Researcher: The target is a Tsi6 domain-containing protein from Gammaproteobacteria: MDAKIAVELVCASLLGEHSIPVKIRTRDRVTEEEVNELFLAIDFLIRHYREQDAVPKNLALAFVDIYAGFSVAEGFYSEDEIKRYEAIGITLQEKAYDLFEGV

The starting binder is this nanobody: QVQLVESGGGVVQPGRSLRLSCAASGFSSTPVRMGWYRQAPGKQRELVARILFFLGNPNYADSVKGRFTISRDNSKNTMYLQMNSLKPEDTAVYYCAARVVDSSYNFYNYWGQGTQVTVSS

Modelled complex:
Amino acid sequence: MDAKIAVELVCASLLGEHSIPVKIRTRDRVTEEEVNELFLAIDFLIRHYREQDAVPKNLALAFVDIYAGFSVAEGFYSEDEIKRYEAIGITLQEKAYDLFEGV
Amino acid sequence: QVQLVESGGGVVQPGRSLRLSCAASGFSSTPVRMGWYRQAPGKQRELVARILFFLGNPNYADSVKGRFTISRDNSKNTMYLQMNSLKPEDTAVYYCAARVVDSSYNFYNYWGQGTQVTVSS
Repeated sequence: MDAKIAVELVCASLLGEHSIPVKIRTRDRVTEEEVNELFLAIDFLIRHYREQDAVPKNLALAFVDIYAGFSVAEGFYSEDEIKRYEAIGITLQEKAYDLFEGV
Repeated sequence: QVQLVESGGGVVQPGRSLRLSCAASGFSSTPVRMGWYRQAPGKQRELVARILFFLGNPNYADSVKGRFTISRDNSKNTMYLQMNSLKPEDTAVYYCAARVVDSSYNFYNYWGQGTQVTVSS
């Protein structure tokens, strides 16, 4: 089921032990490929749930801590890296609004 | 227990075609992604083509667009790479790769052993 696979990718990318927020905290590489794949999965789910009043709870949970997960302190990363991670977080918040917006 | 087994590599002249196969077994759940990567001597491994299983459209590296086609046969758990109009710069070891999510939302990446493709006169 295509929606189940997309939800699993989003949850693994935002909640799992190898999630992007964990990589940010541990200074592991966050590739453009994995960010793009995450955005594609969320965009598919926005279309999938557009006419529905509900989403799976695990999908909703994945978006609870976006701001905290993508905000980094000065001195931990270069200015360009801070801007990149904050931009990803802003994009995720915008997509979350689209995903959870009422019919 | 997950296995990815590539086949179909070989030595061919420029302009010819090859078809690579990747037989997949031992998965307990559907991969979120499968694809082909390649590595030429002295270079980093690069993406050639991939399928995200929640989308219909494959993605290709610019250097192979219009020449290579990735496809699946779900009934055989087999992924293919049709490589047309081969060029010497396509010479590399080609790897099949899969990414799976487990029930705890952890990613696992699996790789085949690779198959050599050599394009030369």

Where do they meet?

Modeller: On a mostly helical surface. Numbering runs sequentially along each chain, with no antibody scheme. The binder's CDR2 loop covers a hydrophobic patch including target Ile5, Leu9, Leu40 and Phe44, with CDR1 at its edge. Binder Arg33 and Arg50 face target Glu33 and Glu37, while CDR3 lies over target Ala12 and the loop carrying Glu17. Every structure and effect on binding here is a computed prediction, not a measurement.

Researcher: Is a design with asparagine in place of both binder Arg33 and Phe107 a downgrade?

Modeller: Yes, a large predicted downgrade. Arg33 in CDR1 forms salt bridges with target Glu33 and Glu37, and Phe107 in CDR3 rests against target Ala12 and Ser13. The variant cannot be placed reliably. Losing the charge, the ring or both could be responsible.

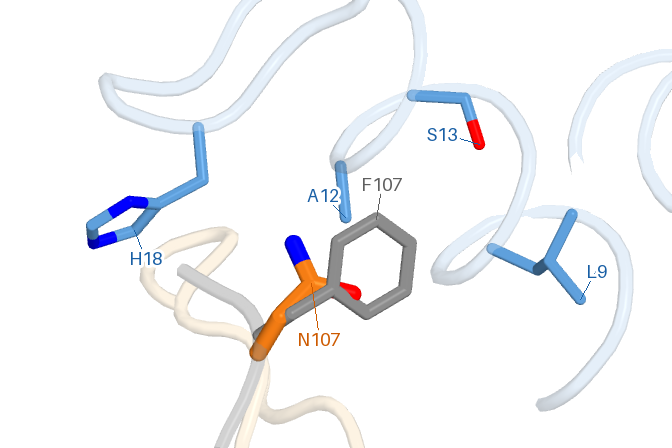
Asparagine in place of binder Phe107, with the old side chain gray, the new one orange, and target Leu9, Ala12, Ser13 and His18 blue. Here and below, any dashes link polar atoms that lie close in one sampled model; the text goes by what most predictions agree on, which may be fewer bonds.

Researcher: For tighter binding, is it worth synthesizing a binder with glycine in place of Phe54 and alanine in place of Val101?

Modeller: No, it is predicted to bind far worse. Phe54 spreads across the hydrophobic patch, and Val101 in CDR3 touches target Glu8 and Ala12. Both changes remove nonpolar surface, which may explain why no dependable binding arrangement emerges.

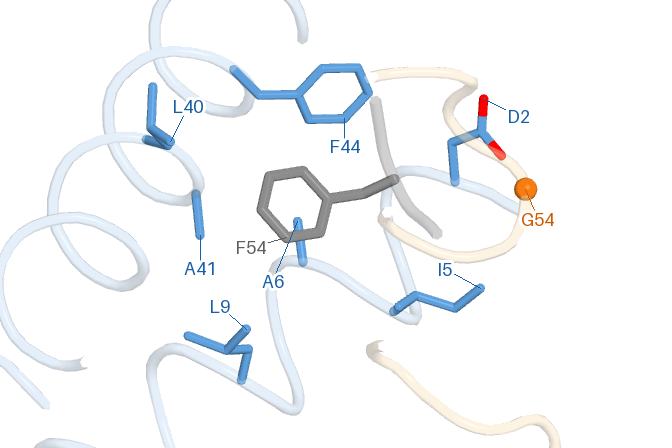
Glycine in place of binder Phe54, overlaid on the earlier pose, with target Ile5, Leu9, Leu40 and Phe44.

Researcher: What is the net effect of arginine in place of binder Leu52?

Modeller: A large predicted loss. This CDR2 leucine lies against target Glu37, so a positive charge might seem suitable, but the variant's position is uncertain. Perhaps a long, charged side chain fits poorly where binder Arg33 and Arg50 already engage that glutamate.

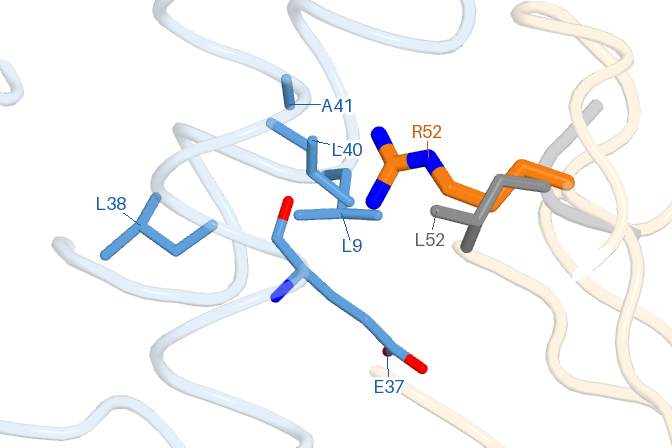
Arginine in place of binder Leu52, overlaid on the earlier pose, with target Leu9, Glu37 and Leu40.

Researcher: Which way does aspartate in place of binder Asn106 shift affinity?

Modeller: Neither way, by the prediction, so the starting nanobody remains the working design. Both versions of this CDR3 residue hydrogen-bond to the backbone of target Glu17. Aspartate loses contact with target His18 and puts a negative charge near the glutamate, apparently at little cost.

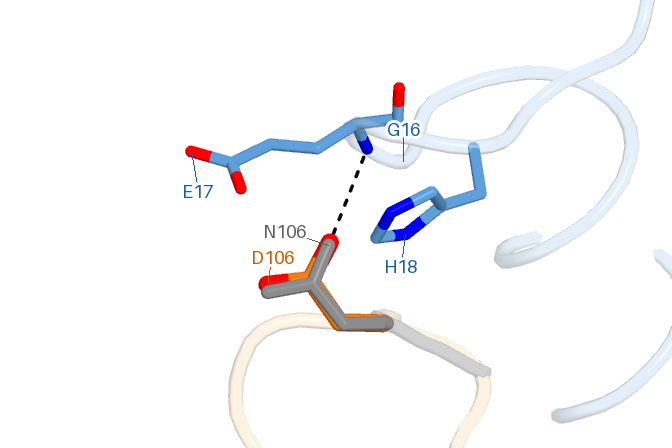
Aspartate in place of binder Asn106, with target Gly16, Glu17 and His18.

Researcher: Should asparagine in place of binder Leu55, with aspartate in place of Asn57, count as a downgrade?

Modeller: No, it is a large predicted upgrade and becomes the working design. In CDR2, Leu55 touches target Leu40 and Phe44, whereas Asn55 keeps only Phe44. Position 57 goes from no lasting contact to grazing Leu40. Elsewhere, binder Tyr105 gains target Leu15, binder Arg33 loses its bridge to target Glu33, and binder Phe107 leaves target Ser13. These contacts don't explain so large a gain, and neither change can be credited alone.

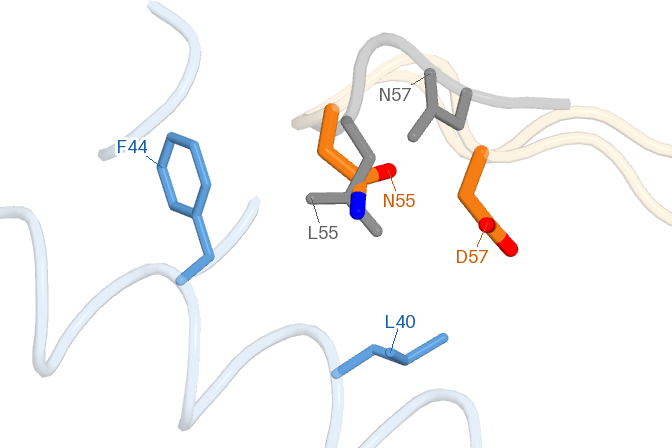
Asparagine in place of binder Leu55 and aspartate in place of Asn57, with target Leu40 and Phe44.

Researcher: Is lysine in place of binder Arg33 worth making?

Modeller: Likely yes: predicted binding improves, and the change is carried forward. Arginine in the working design bridges only to target Glu37, while lysine lies against that residue and pairs with both it and target Glu33. Its smaller charged tip may fit this acidic spot more comfortably.

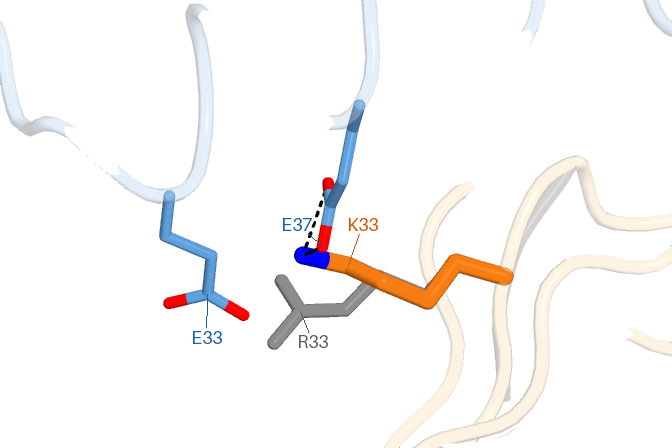
Lysine in place of binder Arg33, with target Glu33 and Glu37.

Researcher: What is the net result of alanine in place of binder Pro31 and histidine in place of Phe107?

Modeller: A large loss in modelled binding. Position 31 in CDR1 only brushes target Ile5 either way. His107 keeps the contact with target Ala12 and adds hydrogen bonds to its backbone and to target His18. Binder Thr30 takes over from Val101 against target Glu8, and binder Asn106 loses its packing against target Glu17. Proline's rigidity or phenylalanine's nonpolar ring may matter more than the new bonds.

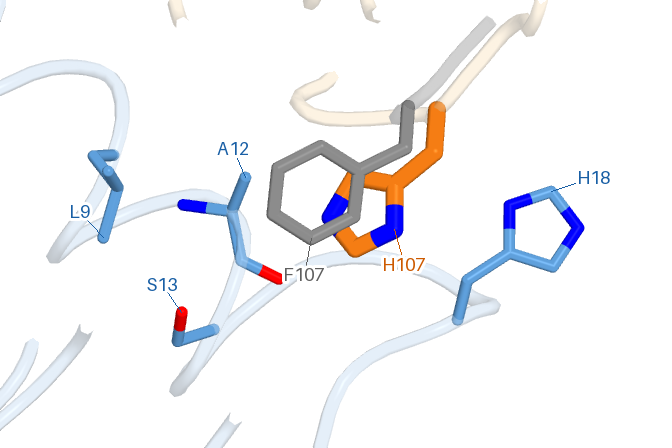
Histidine in place of binder Phe107, with target Leu9, Ala12, Ser13 and His18.

Researcher: Where does affinity go with serine in place of binder Arg50 and leucine in place of Phe107?

Modeller: Downward, the prediction says. Arg50 in CDR2 forms a salt bridge with target Glu37, whereas the short, neutral serine hardly reaches target Glu33. Leu107 still meets target Ala12. The lost charge pair is a plausible cause, though losing the ring could contribute.

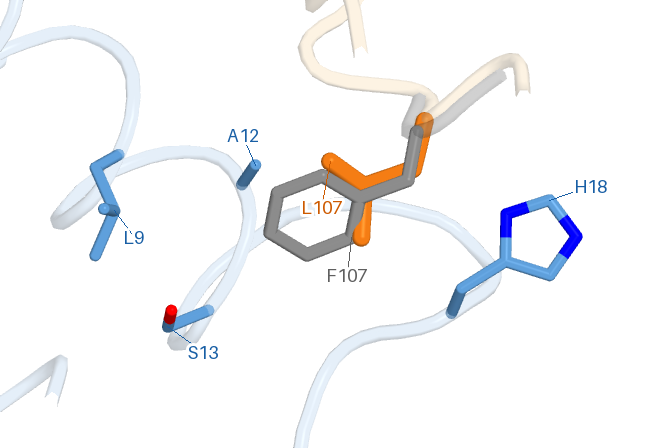
Leucine in place of binder Phe107, with target Leu9, Ala12, Ser13 and His18.

Researcher: Is glycine in place of binder Phe54, on its own, a step down?

Modeller: Yes, a large one in predicted binding. The ring nestles among target Ile5, Ala6, Leu9, Leu40, Ala41 and Phe44, while glycine merely skims the patch. With the change isolated, this suggests that burying a large hydrophobic side chain here anchors the interface, although glycine may also loosen the loop.

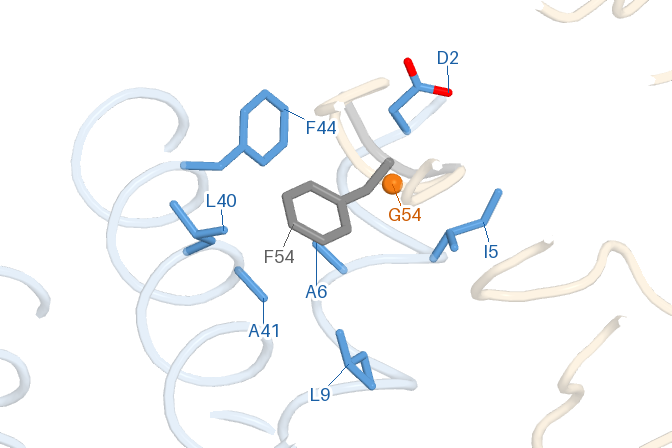
Glycine in place of binder Phe54, with target Ile5, Ala6, Leu9, Leu40, Ala41 and Phe44.

Researcher: Would leucine in place of binder Phe53, with aspartate in place of Asn109, merit synthesis?

Modeller: Likely yes. It is expected to bind more tightly and becomes the working design. Leucine preserves phenylalanine's hydrophobic contact from CDR2 to target Ile5, and position 109 in CDR3 has no persistent target contact before or after. The contacts leave this gain unexplained.

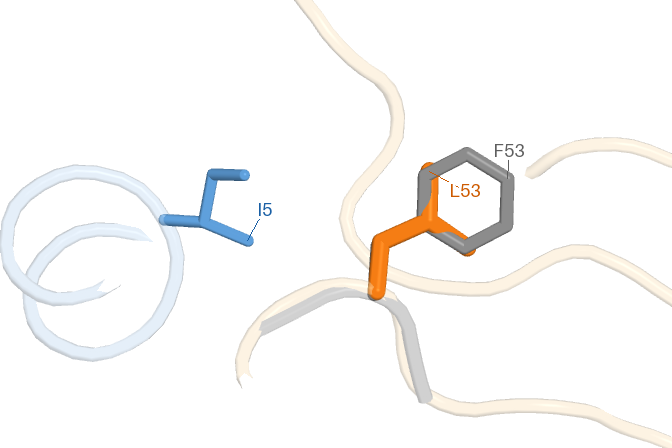
Leucine in place of binder Phe53, with target Ile5.

Researcher: On balance, what comes of tyrosine in place of binder Leu52 and arginine in place of Asn106?

Modeller: A net loss in predicted binding. Tyr52 stays against target Glu37 and adds a hydrogen bond to it. Arg106 trades the bond to target Glu17's backbone for a salt bridge with its side chain. However, binder Arg50 switches from target Glu37 to Glu33, and binder Leu53 leaves target Ile5. The new polar contacts may not repay what they displace.

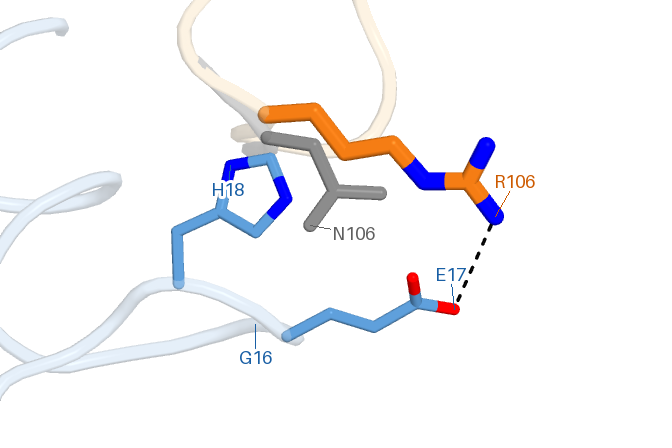
Arginine in place of binder Asn106, with target Gly16, Glu17 and His18.

Researcher: Predict the shift in affinity with proline in place of binder Asn55 and asparagine in place of Asp57.

Modeller: Computed affinity drops sharply. Position 55 gives up target Phe44 for glancing contacts with target Leu40 and Arg47, and position 57 no longer grazes Leu40. Proline may distort the backbone beside binder Phe54, or the aspartate's charge may matter.

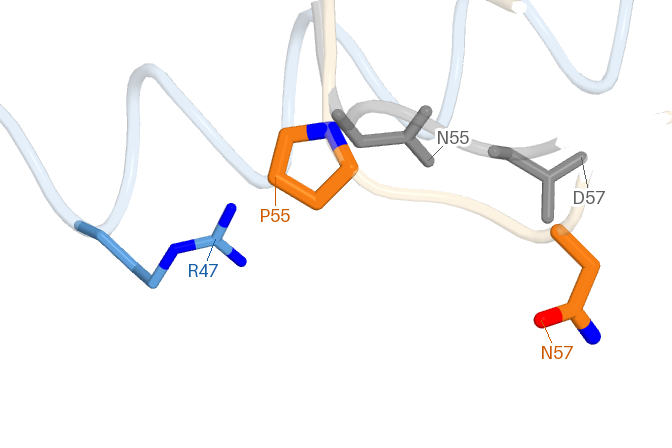
Proline in place of binder Asn55 and asparagine in place of Asp57, with the old binder overlaid on the new pose and target Arg47 drawn.

Researcher: Is tyrosine in place of binder Phe54, with arginine in place of Tyr105, a downgrade?

Modeller: Yes, it is predicted to be. Tyr54 hydrogen-bonds to the backbone of target Ala41 and reaches Asp2, but loses Leu9 and Leu40. In CDR3, Tyr105 touches target Cys11 and Leu15 and hydrogen-bonds to target Asn58, whereas arginine keeps only Leu15. Binder Asn106 gains a hydrogen bond to target Glu17, while binder Leu53 loses target Ile5. Poorer nonpolar packing at either changed position could explain the result.

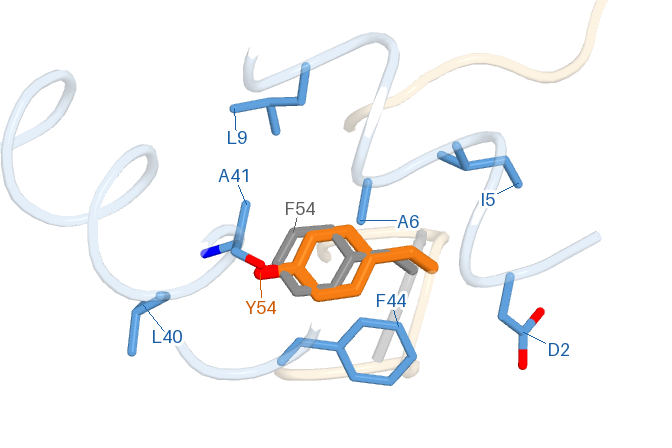
Tyrosine in place of binder Phe54, with target Asp2, Leu9, Leu40, Ala41 and Phe44.

Researcher: Is a binder with aspartate in place of Lys33 and serine in place of Tyr105 worth synthesizing?

Modeller: No, it is expected to bind worse. Lys33, which in the working design now pairs only with target Glu37, gives way to an acid with no stable contact, plausibly through repulsion. The small Ser105 keeps target Cys11 but loses Leu15 and Asn58. Binder Leu53 and Asn55 also lose their packing, and new contacts, including those from binder Arg50 and Asn59 to target Glu33, apparently don't compensate.

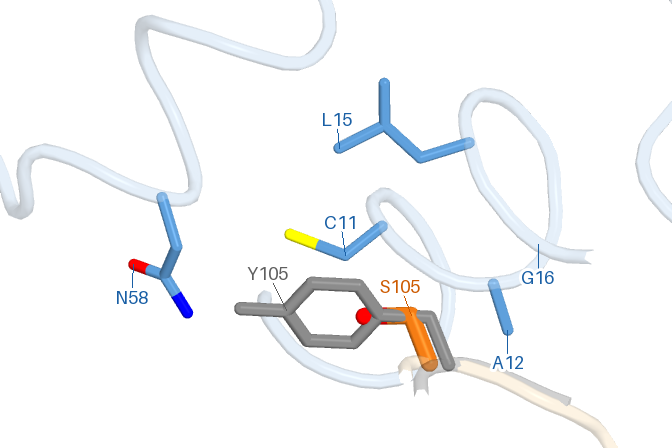
Serine in place of binder Tyr105, with target Cys11, Leu15 and Asn58.

Researcher: What is the net effect of arginine in place of binder Lys33 and leucine in place of Asn55?

Modeller: A large predicted loss. Arg33 bridges to target Glu33 as well as Glu37, and position 55 moves from target Phe44 to Leu40. Among other shifts, binder Arg50 swaps target Glu37 for Glu33, and binder Thr30 and Val32 lose target Ile5. Restoring these starting residues may unsettle CDR1's packing. Since arginine also reaches both glutamates here, the extra bridge alone may not explain lysine's earlier advantage.

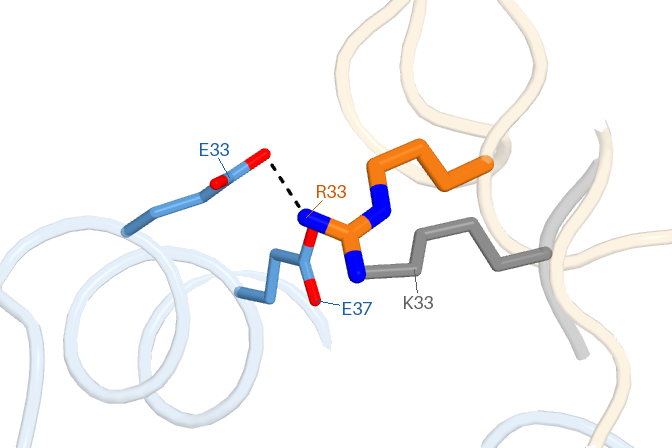
Arginine in place of binder Lys33, with target Glu33 and Glu37.

Researcher: In which direction does glycine in place of binder Asn59 move affinity?

Modeller: Neither. Predicted affinity is about the same, so the working design keeps its asparagine. Neither residue at this CDR2 position holds a contact with the target, so there is probably little to lose.

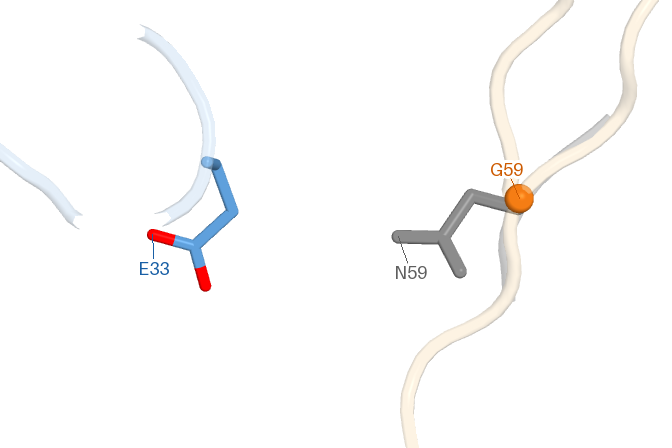
Glycine in place of binder Asn59, with target Glu33.

Researcher: Which design comes out best overall?

Modeller: The one with lysine in place of Arg33, leucine in place of Phe53, asparagine in place of Leu55, and aspartate in place of both Asn57 and Asn109. Its interface is modelled with confidence, and its predicted binding is far better than the starting nanobody's.

Its sequence is: QVQLVESGGGVVQPGRSLRLSCAASGFSSTPVKMGWYRQAPGKQRELVARILLFNGDPNYADSVKGRFTISRDNSKNTMYLQMNSLKPEDTAVYYCAARVVDSSYNFYDYWGQGTQVTVSS

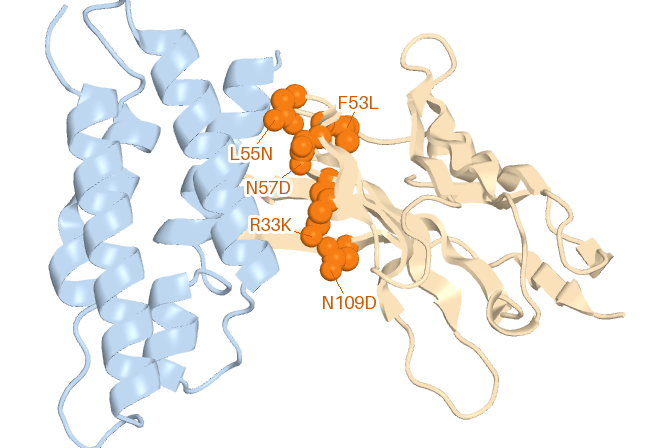
The whole final complex, with the target pale blue, the binder pale orange and side chains that differ from the start as orange spheres.

Researcher: What does this target want from a binder?

Modeller: The predictions favor a large nonpolar ring, binder Phe54, in the patch formed by target Ile5, Ala6, Leu9, Leu40, Ala41 and Phe44, with binder Val32, Leu53 and Asn55 around it. At target Glu37, they favor positive charge from binder Lys33 and Arg50 alongside an uncharged Leu52. In CDR3, they favor Tyr105 against target Cys11, Leu15 and Asn58, and Val101 and Phe107 over target Ala12, though that evidence comes from paired changes. The gains from binder Asn55 with Asp57, and Leu53 with Asp109, likewise belong to the pairs. Binder position 106 can bond to the backbone of target Glu17 as either asparagine or aspartate.

The predictions argue against glycine at binder position 54 and arginine at 52 and, less directly, against proline at 55 or removing the positive charge at 33 or 50. Extra hydrogen bonds or salt bridges bring no predicted gain in the designs where existing packing is lost along with them.